Designing a nanobody against an SRPBCC family protein

The target is an SRPBCC family protein from Actinomycetota: MDIRVDVELPCAIDAVLPLINDLTQYPQWMGLVHAVVPEANNQAWQVELRGKIGPFARSKRLRMMQVETSEPHHVRFERQENDGRSHSVWVLDAQVTEVGSASTLNMTLHYGGRLFSNVVERALHDEIEASKQRLRELVAQ

The starting nanobody, numbered sequentially like the target, is: QLQLVESGGGLVQAGGSMRLSCAASRNIRYLQVGWHRQAPGKQRELVAKILYRSPTYADSVKGRFTISRDNTKNTVYLQMNSLKVEDTAVYYCAAYSYSENKYYWGQGTQVTVSS

Every structure and effect described here is computed, and none has been confirmed by experiment.

With Y98F, predicted binding weakens relative to the starting design. Y98, in the binder's CDR3 loop, lies against target P18 and D22 and hydrogen bonds to D22. Phenylalanine keeps the packing but has no hydroxyl to make that bond, which probably explains the loss in this setting. The starting design remains the current lead.

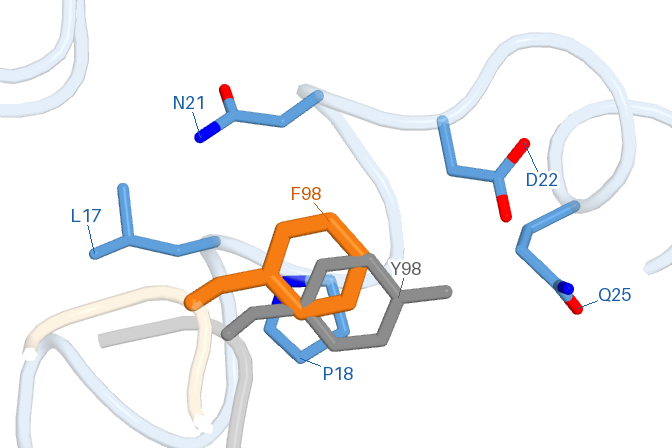
Y98F beside target P18 and D22, with the old side chain gray, the new one orange and target residues blue. Each close-up shows one of several predicted models, with close polar atoms joined by dashes; the text goes by what most predictions agree on, which may be fewer bonds.

Carrying N27Y, the nanobody is predicted to bind about as well as the current lead. This CDR1 asparagine has no lasting contact with the target, and the larger tyrosine only grazes target Q141. The position seems too peripheral to matter much, and N27 stays.

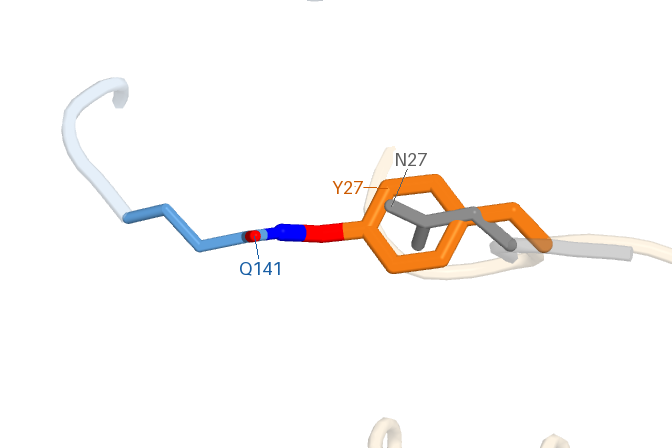
N27Y near target Q141.

As a variant of the current lead, L51Y is predicted to be a far weaker binder. L51, in CDR2, rests against target P18 and Q25 while its backbone hydrogen bonds to target Q28. The mutant cannot be placed reliably on the target, so crowding by the bulky ring is only a guess.

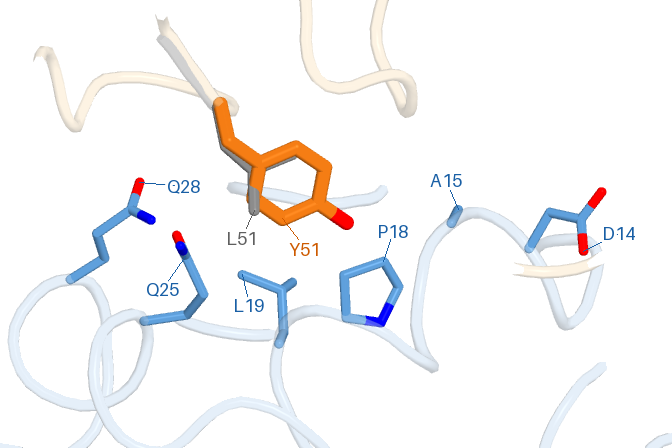
L51Y with target P18, Q25 and Q28.

Against the current lead, Y52H+S54K loses heavily on predicted affinity. In CDR2, Y52 hydrogen bonds to the backbone of target A15 and touches target L19 and L138, while the binder's S54 meets target Q28. The mutant's binding geometry is uncertain, and the damage cannot be assigned to either substitution alone.

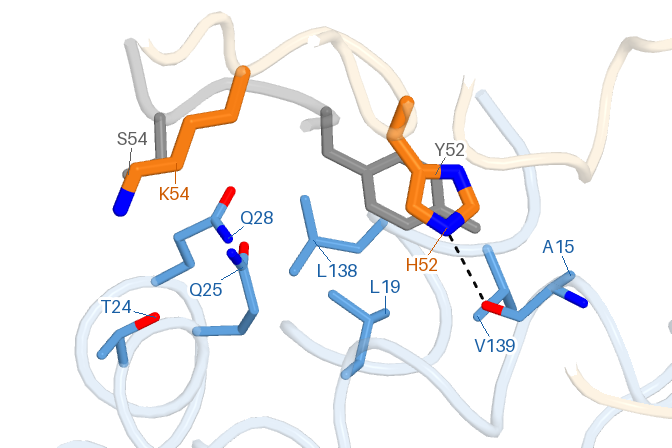
Y52H+S54K among target A15, L19, Q28 and L138.

Next is Y52L, predicted to bind more loosely than the current lead. Leucine still reaches target L19 but gives up the bond to target A15 and the contact with target L138. Elsewhere, binder R29, L51 and R53 each lose a hydrogen bond, although R53 gains one to target Q141. A hydrophobic side chain alone apparently cannot replace tyrosine's reach and hydroxyl.

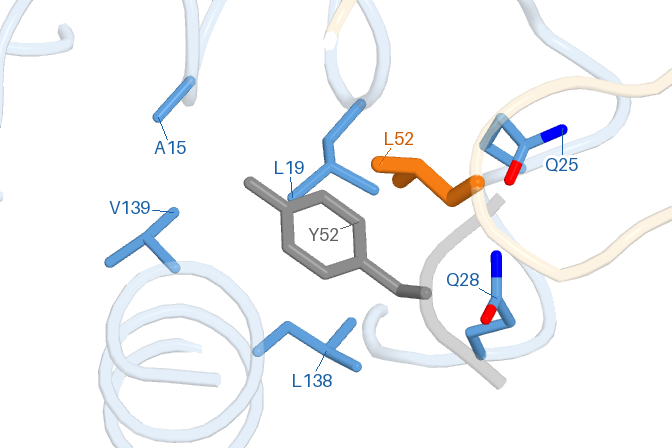
Y52L with target A15, L19 and L138.

With L51Q, computed binding weakens sharply. Glutamine lies against target P18 and Q25, as leucine does. Binder R53 loses its packing with target L138 and binder Y98 its packing with target D22, while binder R29 and Y52 each add a contact. Partly burying a polar amide may be costly, but these shifts do not readily explain so large a drop.

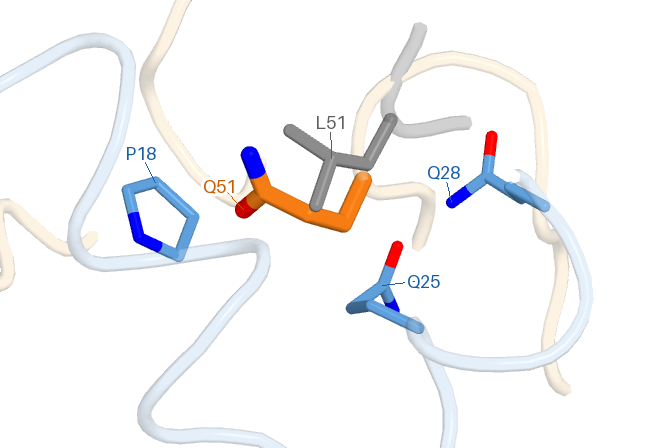
L51Q beside target P18, Q25 and Q28.

Carrying L51W, the nanobody is expected to bind far more weakly than the current lead. No dependable arrangement emerges to show what replaces leucine's contacts with target P18, Q25 and Q28. Together with the tyrosine mutant, this suggests that a large ring fits poorly against these helical residues.

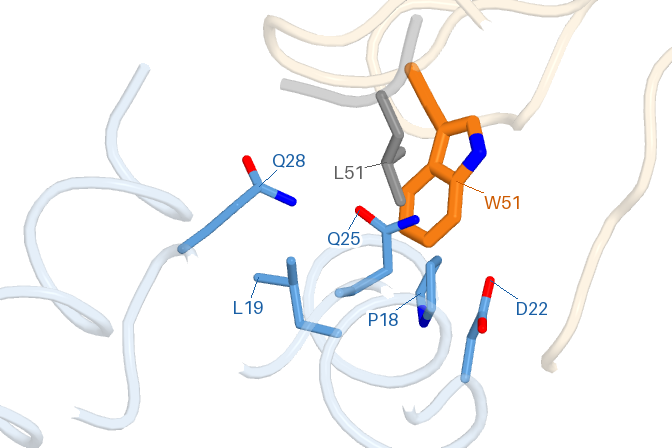
L51W among target P18, D22, Q25 and Q28.

As a variant of the current lead, R29Y is a much weaker binder in the prediction. R29, in CDR1, hydrogen bonds to the backbone of target L138 and A140 and lies along the target's last residue, Q141. Tyrosine keeps the L138 and Q141 contacts but loses the A140 bond, and binder Y30 comes away from target D14. Arginine's several hydrogen bond donors may suit this chain end better than a single hydroxyl, at least in this design.

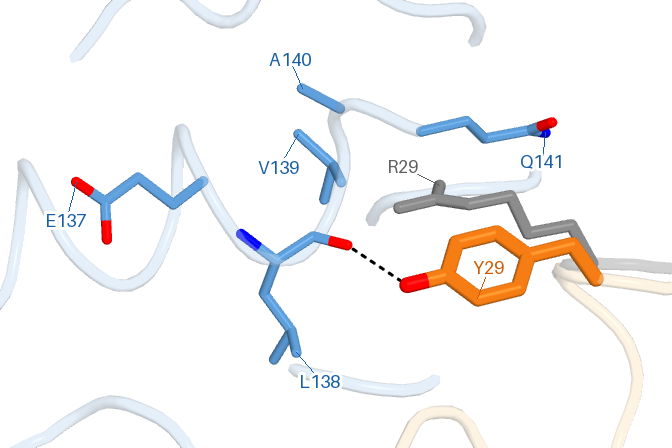
R29Y beside target L138, A140 and Q141.

Against the current lead, S99R wins on predicted affinity. The CDR3 serine hydrogen bonds to target D14, whereas arginine forms a salt bridge with it and also lies against target L17. Binder R29 meanwhile moves one hydrogen bond from the backbone of target L138 to that of Q141. Pairing a positive charge with the acidic helix residue is the likely benefit, and S99R joins the current lead.

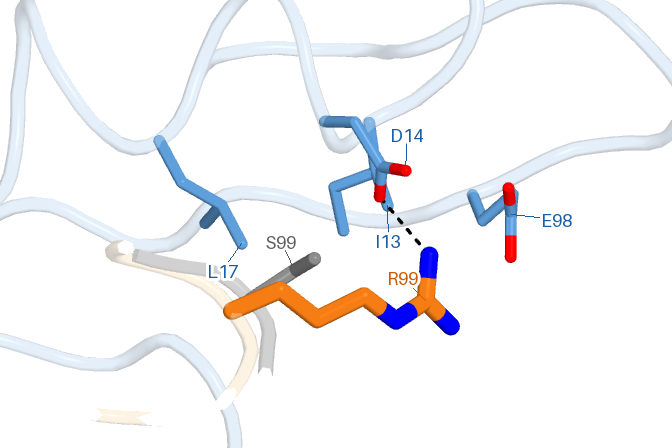
S99R with target I13, D14, L17 and E98.

Next is R29S+L51F, expected to bind more loosely than the current lead. Serine loses arginine's hold on target A140 and Q141. Phenylalanine keeps target P18 but trades target Q25 and Q28 for A15 and L19. Binder L31 and Y52 gain packing, yet CDR3 loses both its contacts with target D22 and its salt bridge to target D14. The interface seems to shift, and either substitution could be responsible.

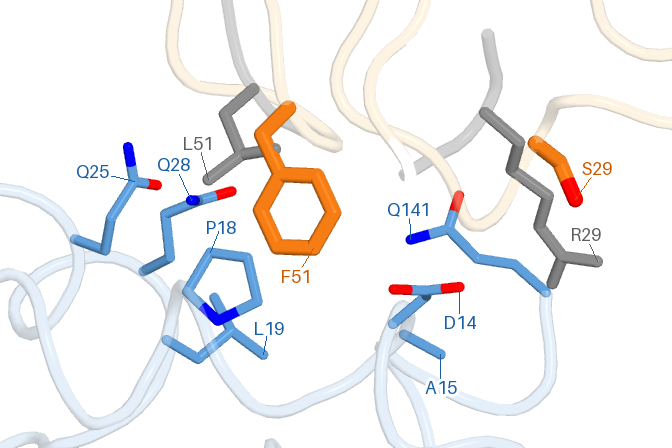
R29S+L51F with target A15, P18, L19 and Q141.

With S54V, predicted binding improves. Serine touches only target Q28, while valine spans target Q25 and Q28. Nearby, binder L51 moves its backbone hydrogen bond from Q28 to Q25 and gains contact with target D22. Binder Y52 exchanges target L138 for P18, and binder R99 leaves target L17. The branched, nonpolar side chain may seat CDR2 more snugly against the glutamines. S54V is carried forward.

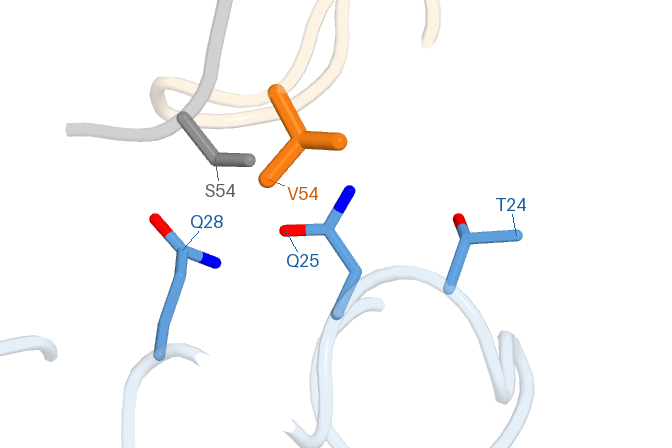
S54V beside target T24, Q25 and Q28.

Carrying Y52L on this updated background, the nanobody is predicted to be a weaker binder than the current lead. Leucine preserves the packing against target P18 and L19 but cannot hydrogen bond to the backbone of target A15, and binder V54 loses touch with target Q28. A loss in both backgrounds strengthens the case for tyrosine's hydroxyl.

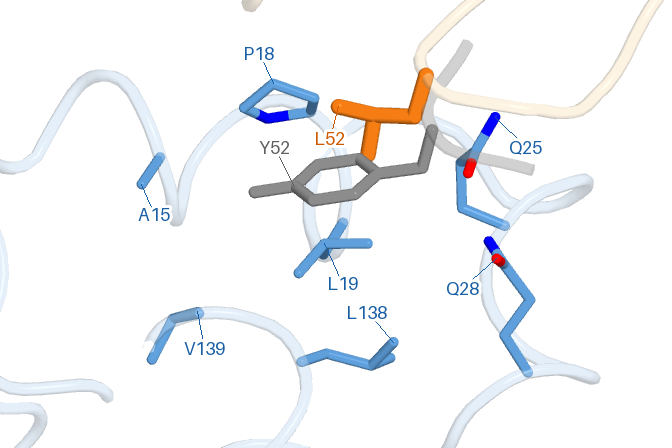
Y52L with target A15, P18 and L19.

As a variant of the current lead, R29Y+L51N is predicted to bind about equally well. Tyrosine only brushes target Q141, losing arginine's bond to its backbone. Asparagine keeps the contacts with target Q25 and hydrogen bonds to target D22 and the P18 backbone, while binder Y98 loses its own bond to D22 and binder V54 leaves target Q28. The new bonds might offset a cost at position 29, but neither substitution is tested alone on this background. Neither is kept.

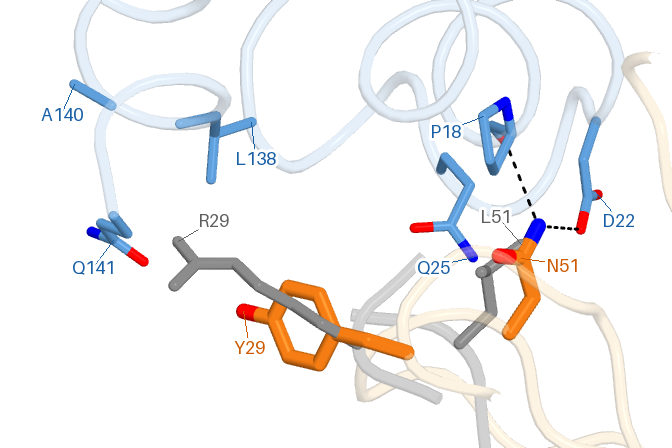
R29Y+L51N with target P18, D22, Q25 and Q141.

Against the current lead, V54E loses on computed affinity. Glutamate retains contact with target Q28 but not Q25, and the neighboring CDR2 contacts largely revert to those seen with serine, including backbone bonds to Q28. This supports the idea that valine helps by settling the loop against target Q25.

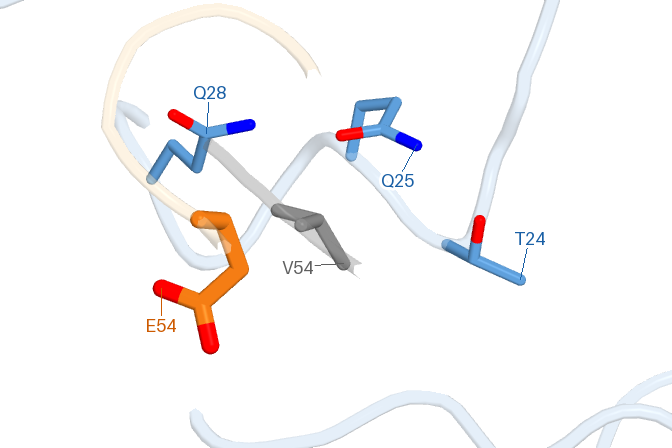
V54E beside target T24, Q25 and Q28.

Next is Y98H, predicted to bind less tightly than the current lead. Y98 now lies against target L17, P18 and N21 and hydrogen bonds to target D22. Histidine keeps that packing without the bond, and binder L51 loses its contact with D22 and its backbone bond to target Q25. The smaller, more polar ring may fill this site less well and unsettle CDR2.

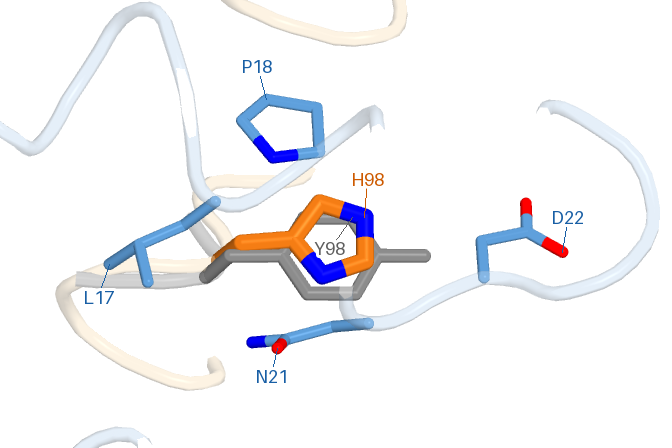
Y98H with target L17, P18, N21 and D22.

With L51V+Y98F, modelled binding improves. Valine keeps the packing and backbone bond to target Q25 but withdraws from target P18 and D22. Phenylalanine covers target L17, P18, N21 and D22 without tyrosine's hydrogen bond. The backbone of binder R99 gains a bond to target H73, while binder V54 leaves target Q28. Since Y98F alone is unfavorable in the starting design, the gain could come from valine, from the pairing or from the changed background. Both substitutions enter the current lead.

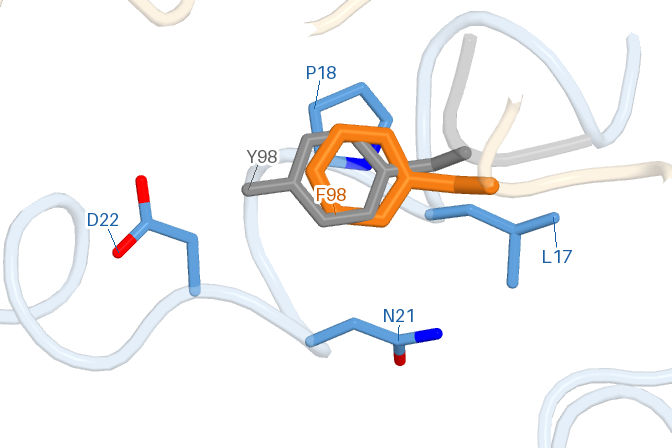
Y98F with target L17, P18, N21 and D22.

Carrying R99K, the nanobody is expected to bind much like the current lead. Arginine at this stage forms salt bridges with target D14 and E98. Lysine keeps the D14 bridge and the backbone bond to target H73, loses E98 and touches target I13. A positive charge near D14 seems to be the important feature, and R99 stays.

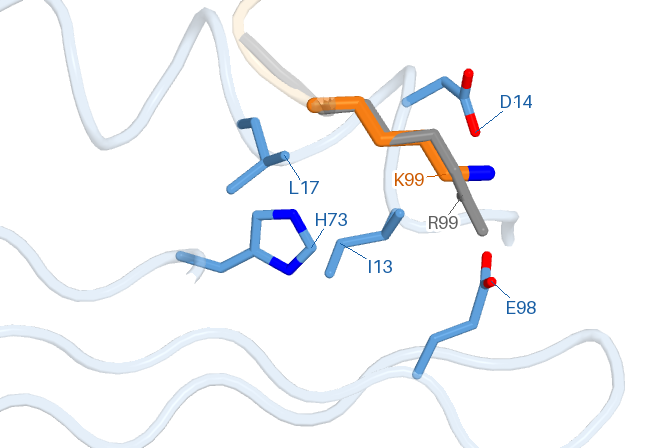
R99K among target I13, D14, H73 and E98.

As a variant of the current lead, T56F is predicted to be a weaker binder. This CDR2 threonine only skims target P38 and N42. Phenylalanine settles against P38, but binder R99 loses its backbone bond to target H73. Added bulk at the edge may disturb the fit elsewhere, and T56 stays.

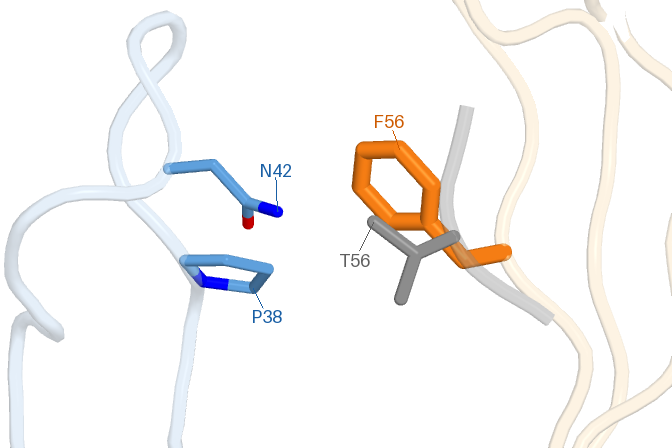
T56F near target P38 and N42.

The best design overall carries L51V+S54V+Y98F+S99R. It has a confidently modelled interface and is predicted to bind far better than the starting nanobody.

Its sequence is: QLQLVESGGGLVQAGGSMRLSCAASRNIRYLQVGWHRQAPGKQRELVAKIVYRVPTYADSVKGRFTISRDNTKNTVYLQMNSLKVEDTAVYYCAAYSFRENKYYWGQGTQVTVSS

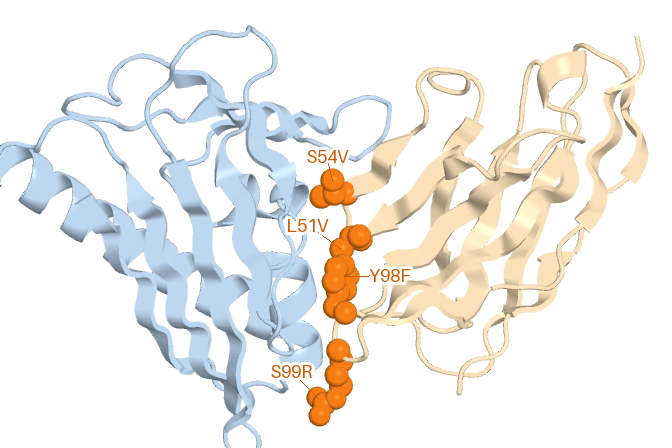
The whole final complex, with the target pale blue, the binder pale orange and side chains that differ from the start as orange spheres.

The predictions favor a binder that covers the target's mostly helical stretch from D14 to Q25. In CDR3, they favor arginine or lysine at 99 to pair with target D14, and a tyrosine or phenylalanine ring at 98 over target L17, P18, N21 and D22. Phenylalanine is supported only alongside binder V51. In CDR2, they favor tyrosine at 52, bonded to the backbone of target A15, and compact side chains such as valine at 51 and 54 against target Q25. In CDR1, Y30 lies against target D14 and A15, though no alternative is tested. Binder R29 is worth retaining on the early evidence, even though it is not among the final design's main contacts.

The predictions argue against aromatic rings or glutamine at binder position 51, leucine at 52, glutamate at 54, phenylalanine at 56 and histidine at 98. They also suggest that a substitution that fares poorly alone can be worth revisiting once its neighbors change.